Q: The target is the regulatory subunit of bacterial aspartate carbamoyltransferase.

Target sequence: MEVTAIKAGIVIDHIAAGKGLHIFNKLNLAALGFPVVLLMNVSSKRMGKKDIIKIENFTAVDTAMLGLIDPTLTVNVIENCGVARKVRVSTPAVVKGLFACNNPRCVANADPNVIPTFHLHDEKARSYVCEYCEELTRV

Starting minibinder: SLKKYKEYKKKVIKLAKENGLDKSVQQIFLRILDEAYYQYSDEDQEIKYKEIIESIKIAAKLQKKQ

Co-folded model of the target and the binder:
């Protein structure tokens, strides 16, 4: 299936099959109010199967969130019906402000001036350690 | 820097309201602004802030065609 070219927006390609819905939810795309296409289980020469997300009219990219979820995906920003730039993502070593600590007693959950901060613990397990309470979190 | 972040945060809120963007859309832009502030160097932060402003302008322009 070929996705029609868009005038301006974002195409998130090479998403590991099954992760597209998770990205859709994490980016809160349902609330965006612009046309969004989620294609699941599309044939991929490189991956066997992949997911694709196409977002119209919205060109801001959250590379930390995307790299946290799937560092192997590709992001194409579209302007004037063509790829204006490609954005690279990678597994972030430090994540600030992207999610709350799972420990309800953590100071990051009690003090609004404290920004939740996590350090990569195990890339394969996709686990992070909270800077404040040292609780492990799998992403 | 915090000064630039606060300047751009005010600009994002102002532009979103002026262009009639839904509050939920405004919150998505503000989240991306916050992530830029926390995840990038000062130079890269401002580049990201400007990309957010441009995205608001694009969204506002295309929304008016409906």
């Amino acid at each position: 299936m070929e996705v029609t070219a868009i005038k301006a927006g974002i195409v998130i390609d090479h998403i590991a099959a099954g992760k597209g819905l998770h990205i859709f939810n994490k980016l809160n795309l349902a609330a965006l109010g612009f046309p969004v296409v989620l294609l699941m289980n599309v044939s991929s020469k490189r991956m066997g199967k992949k997911d694709i997300i196409k977002i119209e009219n919205f060109t801001a990219v959250d590379t930390a969130m995307l790299g946290l979820i799937d560092p192997t995906l590709t992001v194409n920003v579209i302007e004037n019906c063509g790829v204006a730039r490609k954005v690279r993502v990678s597994t972030p070593a430090v994540v600030k402000g992207l999610f709350a600590c799972n420990n309800p007693r953590c100071v990051a959950n009690a003090d609004p001036n404290v920004i939740p901060t996590f350090h990569l613990h195990d890339e394969k397990a996709r686990s992070y350690v909270c800077e404040y309470c040292e609780e492990l979190t799998r992403v | 820097s915090l000064k630039k972040y606060k300047e751009y945060k005010k600009k994002v809120i102002k532009l979103a309201k002026e262009n009639g963007l839904d509050k939920s859309v405004q919150q998505i832009f503000l989240r991306i602004l916050d992530e830029a502030y926390y995840q990038y160097s000062d130079e890269d932060q401002e580049i990201k802030y400007k990309e957010i402003i441009e995205s608001i302008k694009i969204a506002a322009k295309l929304q008016k065609k409906q």

Every structure here, and every verdict on whether binding rises, falls or holds, is computed rather than measured.

Is serine in place of the binder's Tyr40 deleterious to binding?

A: No, it is predicted to be neutral. This loop position loses its hydrogen bond to target Thr63, which seems dispensable here. The starting design stays.

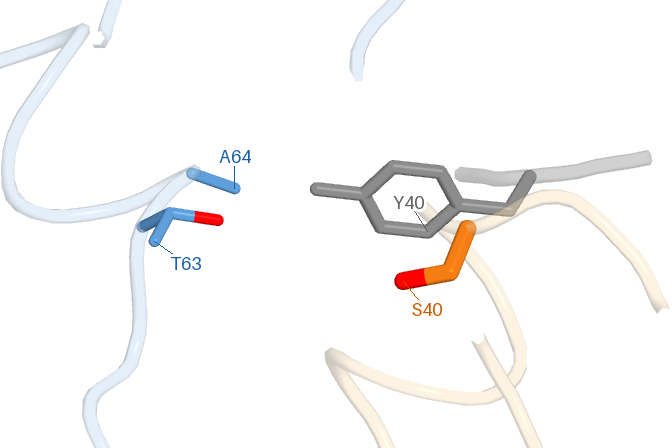
Serine in place of Tyr40 near target Thr63 and Ala64, with the old side chain gray, the new one orange and target residues blue. The close-ups each come from a single predicted structure, whose polar contacts are dashed; some don't hold up in repeat predictions, and the text doesn't count them.

Q: Is asparagine in place of Gln39 a gain or a loss?

A: Seemingly a wash, by prediction, so it is not kept. Glutamine, on helix 2, grazes target Val94 and Val95. Asparagine meets target Ala64 and hydrogen-bonds to the Lys96 backbone, without evident benefit.

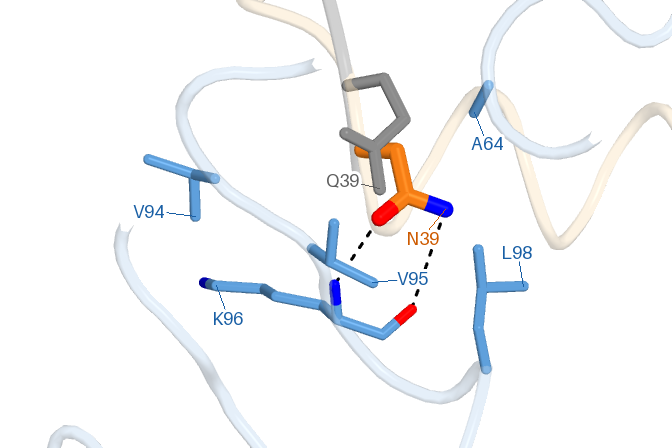
Asparagine in place of Gln39, near target Ala64, Val94 and Lys96.

Q: Is asparagine in place of Glu35 a gain-of-affinity mutation?

A: Yes, predicted affinity improves greatly, making this the best design so far. Glutamate on helix 2 puts a negative charge beside target Asp62. Neutral asparagine hydrogen-bonds to that aspartate and touches target Leu98, probably turning repulsion into attraction.

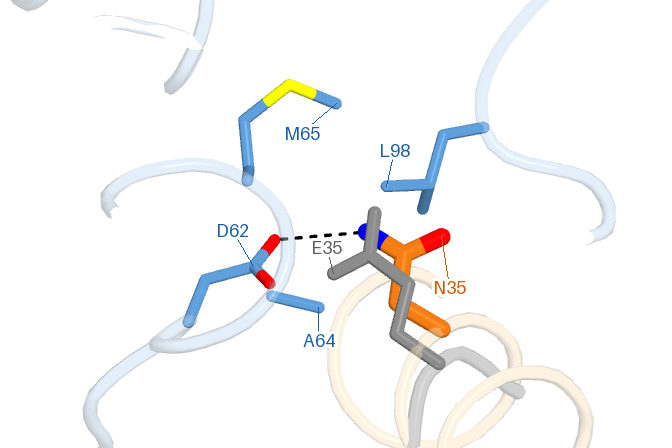
Asparagine in place of Glu35, near target Asp62 and Leu98.

Q: Is binding gained or reduced with leucine in place of Val25 and glutamine in place of Glu54?

A: Reduced, in the prediction. On helix 2, leucine keeps valine's contact with target Leu32 but loses Phe34, and binder Ser24 lets go of target Ala31. Glutamine, on helix 3, only brushes target Thr59. Neither mutation can be blamed alone.

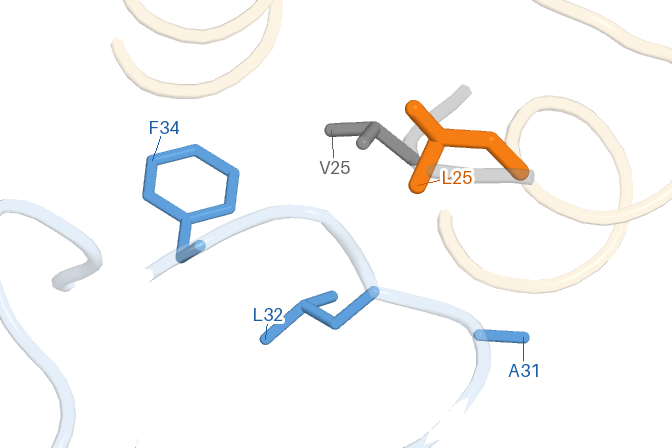
Leucine in place of Val25, near target Ala31, Leu32 and Phe34.

Q: Is tryptophan in place of Asn35 deleterious?

A: Yes, predicted binding falls sharply. The ring lies against target Asp62, Met65 and Leu98, but the hydrogen bond to Asp62 disappears. A small polar partner seems to suit this spot better.

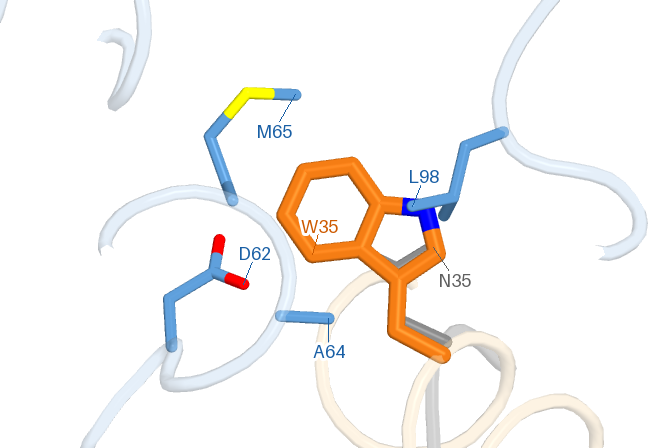
Tryptophan in place of Asn35, near target Asp62, Met65 and Leu98.

Q: Is aspartate in place of Ser55 a gain or a loss?

A: Seemingly a large loss of predicted binding. Serine, on helix 3, hydrogen-bonds to target Thr59 and the backbone of Thr59 and Ala60. Burying a charge there may be costly, but the variant cannot be placed reliably, so its contacts are unknown.

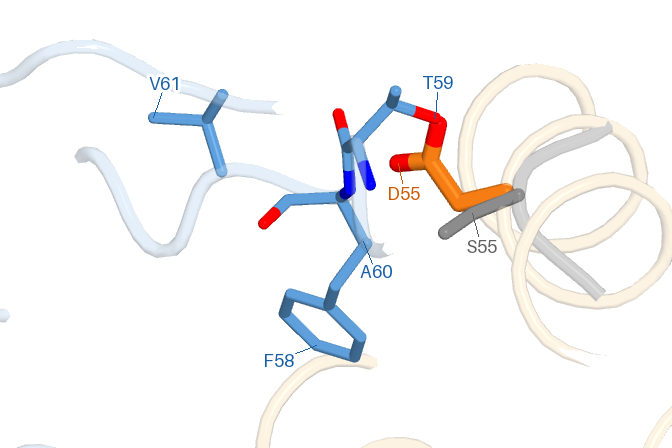
Aspartate in place of Ser55, laid onto the earlier design's pose near target Thr59 and Ala60.

Q: Does alanine in place of Val25 raise affinity?

A: No, predicted affinity is about unchanged. Valine rests against target Leu32 and Phe34, whereas alanine hardly reaches Ala31 and Leu32, suggesting that valine's packing contributes little.

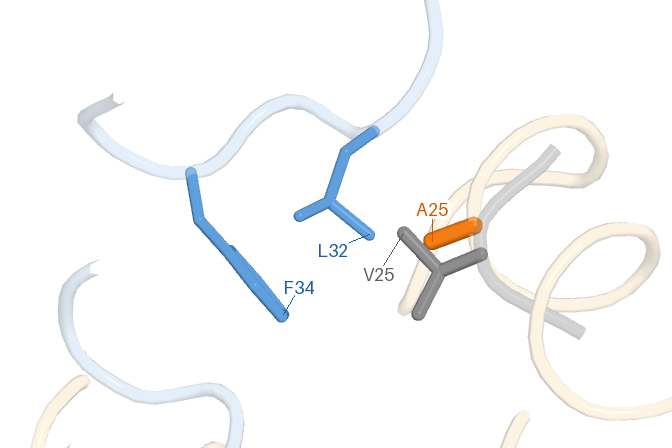
Alanine in place of Val25, near target Leu32 and Phe34.

Q: Is binding gained or reduced with lysine in place of Tyr40 and asparagine in place of Ser55?

A: Gained, as modelled, and both enter the best design so far. Asparagine preserves serine's hydrogen bonds and adds contact with target Phe58. Lysine gives up tyrosine's bonds to target Thr63 and Ala64. The added packing may help, but this round does not separate the two mutations.

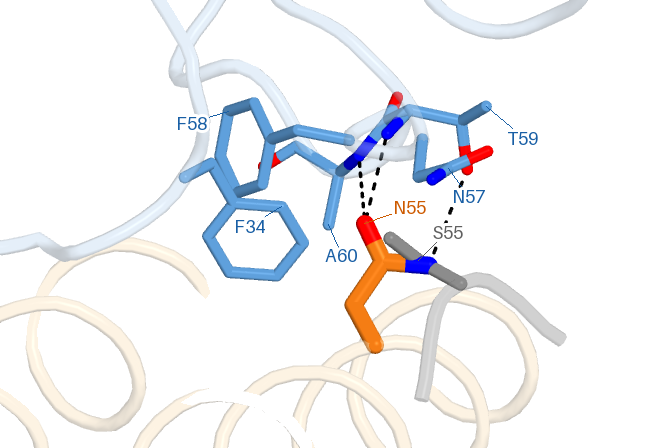
Asparagine in place of Ser55, near target Phe58, Thr59 and Ala60.

Q: Is asparagine in place of Lys40 deleterious?

A: Yes, it is predicted to be. Lysine only skims target Thr63 and asparagine has no lasting contact, which explains little. Elsewhere, binder Ile28 and Lys48 lose touch with target Ala31 and Ala60, respectively.

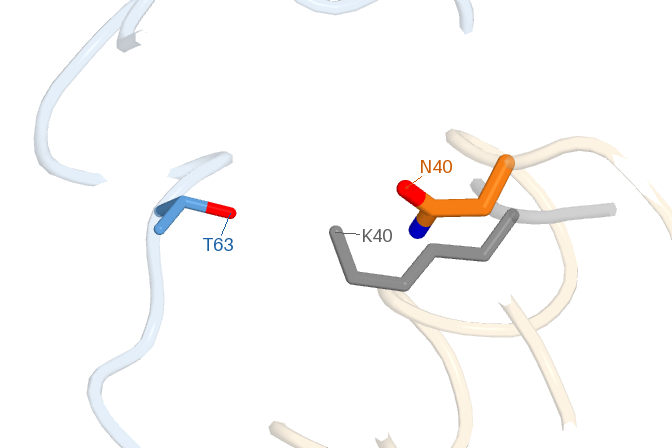
Asparagine in place of Lys40, near target Thr63.

Q: Would you call phenylalanine in place of Ile28 a gain or a loss?

A: Seemingly neither, by prediction, so isoleucine stays. From helix 2, both reach target Asn28 and Leu32, and the ring trades Ala31 for Leu29 and Phe58. Neighboring binder Phe29 loses target Leu32 and Phe58, perhaps cancelling any benefit.

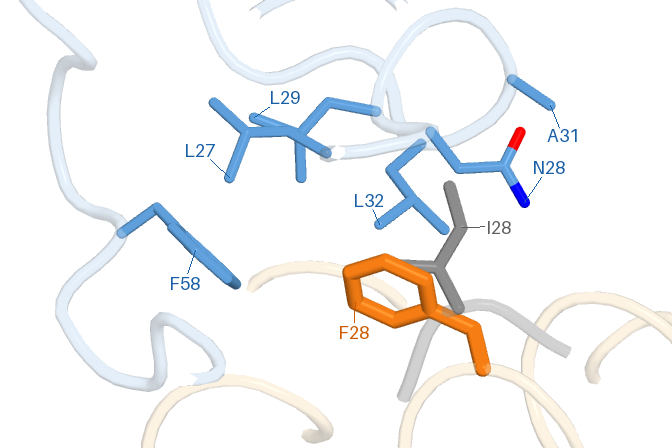
Phenylalanine in place of Ile28, near target Asn28, Leu29, Leu32 and Phe58.

Q: Do valine in place of Ile52 and phenylalanine in place of Leu62 improve affinity?

A: No, together these helix 3 mutations reduce predicted affinity. Position 52 scarcely meets target Ala60 either way, while phenylalanine keeps target Phe34 and adds Pro35. Binder Asn35 and Tyr38 lose target Ala64 and Val94, respectively, but the cause is unclear.

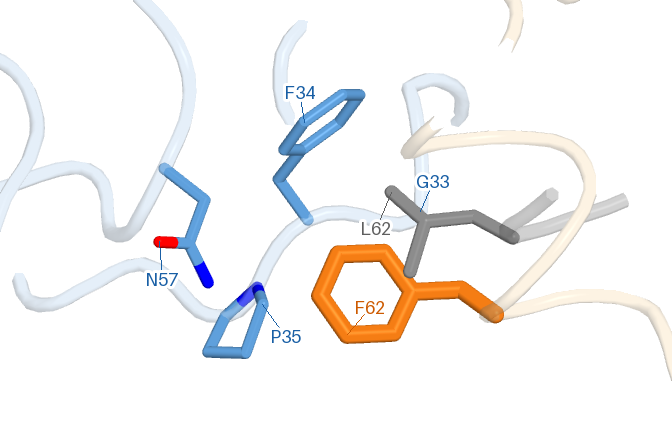
Phenylalanine in place of Leu62, near target Phe34 and Pro35.

Q: On the best design so far, is binding gained or reduced with asparagine in place of Gln39?

A: Gained, the prediction says, and the mutation is kept. Both residues hydrogen-bond to the backbone of target Val94, and asparagine loses contact with Ala64, so the contacts do not explain the gain. The same mutation is neutral in the second round, suggesting that its value depends on the intervening changes.

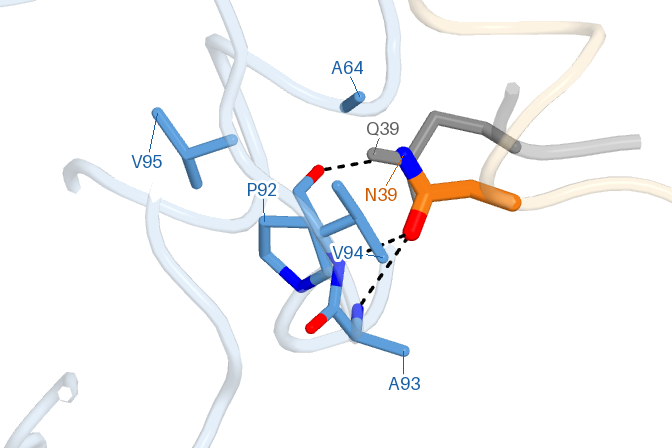
Asparagine in place of Gln39, near target Ala64 and Val94.

Q: Are tryptophans in place of Ile32 and Tyr38 deleterious?

A: Yes, severely so in the prediction. On helix 2, Trp32 spreads beyond target Ala60 and Asp62 to Leu27, Leu32, Phe58 and Val61. Trp38 reaches target Gly97 and Ile115 but loses Val94 and the hydrogen bond to Lys96. Crowding is plausible, though either ring could be responsible.

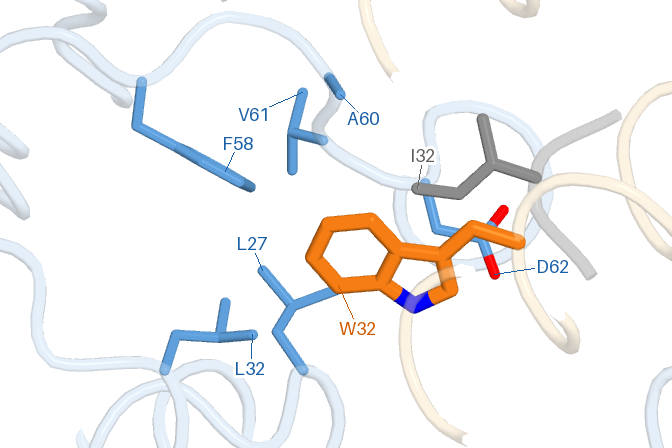
Tryptophan in place of Ile32, near target Phe58, Ala60 and Asp62.

Q: Is asparagine in place of Arg31 a gain or a loss?

A: Seemingly a wash for predicted binding, so arginine stays. It only grazes target Asp62, Gly97 and Leu98 from helix 2, and asparagine grazes just Asp62, so little appears to be at stake.

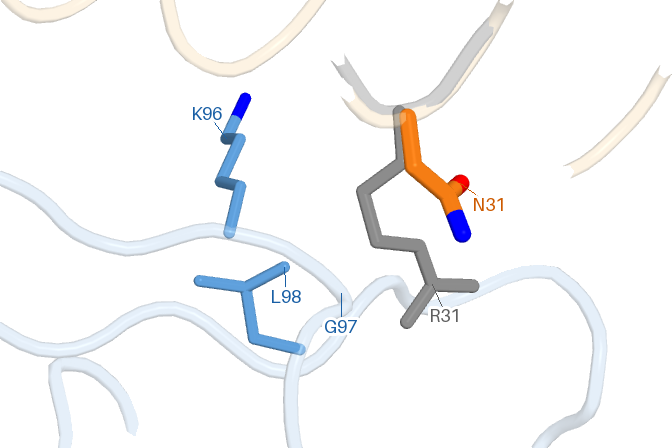
Asparagine in place of Arg31, near target Gly97 and Leu98.

Q: Do proline in place of Arg31 and aspartate in place of Asn39 bring a gain in affinity?

A: No, computed affinity drops steeply. Proline still brushes target Asp62 but may distort helix 2. Aspartate adds a charge, meets target Pro92 and shifts the backbone hydrogen bond from Val94 to Ala93. Their effects cannot be separated.

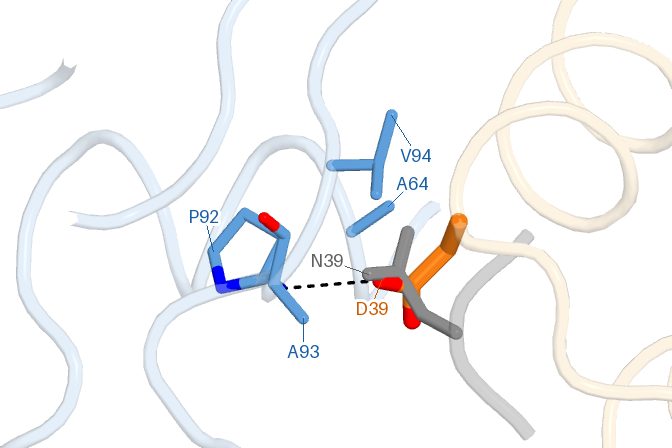
Aspartate in place of Asn39, near target Pro92, Ala93 and Val94.

Q: Is binding gained or reduced with leucine in place of Ile58?

A: Reduced, as computed. Both residues sit against target Phe34 and Asn57 from helix 3, so local contacts offer no explanation, though binder Val25 loses target Leu32. Side-chain shape may matter.

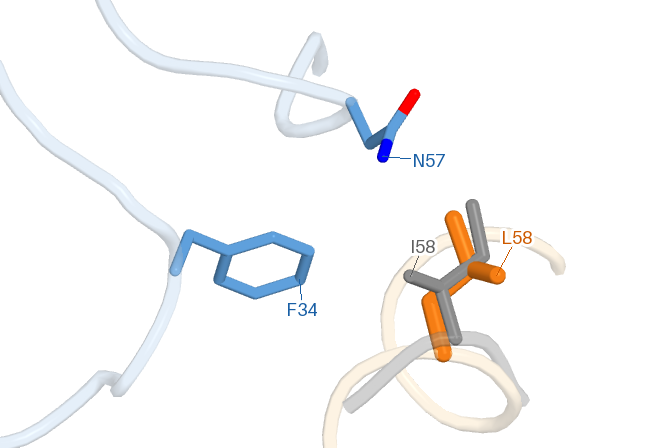
Leucine in place of Ile58, near target Phe34 and Asn57.

Q: Which design is best overall?

A: The one from round twelve, carrying Asn35, Asn39, Lys40 and Asn55. It is predicted to bind far better than the start, with a confidently modelled interface.

Its sequence: SLKKYKEYKKKVIKLAKENGLDKSVQQIFLRILDNAYYNKSDEDQEIKYKEIIENIKIAAKLQKKQ

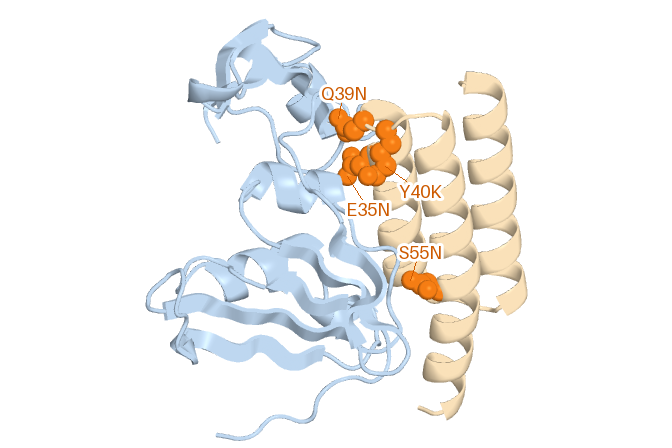
The final complex, with the target pale blue, the binder pale orange and side chains that differ from the start as orange spheres.

Q: What does this target want from a binder?

A: The predictions favor compact, neutral hydrogen-bonding side chains. The clearest case is binder Asn35, facing target Asp62. Binder Asn39 bonds to the backbone of target Val94, though it helps only in the later design. Binder Asn55 bonds to target Thr59 and Ala60, with its gain seen only alongside Lys40.

Hydrophobic side chains supply much of the remaining interface. Binder Ile28, Phe29 and Ile32 cover target Leu32, Phe58 and Ala60, while binder Ile58, Ala59 and Leu62 gather around target Phe34. Binder Tyr38 hydrogen-bonds to target Lys96, and binder Glu51 forms a salt bridge with target Arg85, though neither is tested alone.

The predictions argue against negative charge at binder positions 35 and 55, tryptophan at 35, asparagine at 40 and leucine at 58. They also disfavor paired tryptophans at 32 and 38, and proline at 31 with aspartate at 39. Larger aromatic rings touch more of the target, but no round that introduces one improves predicted binding.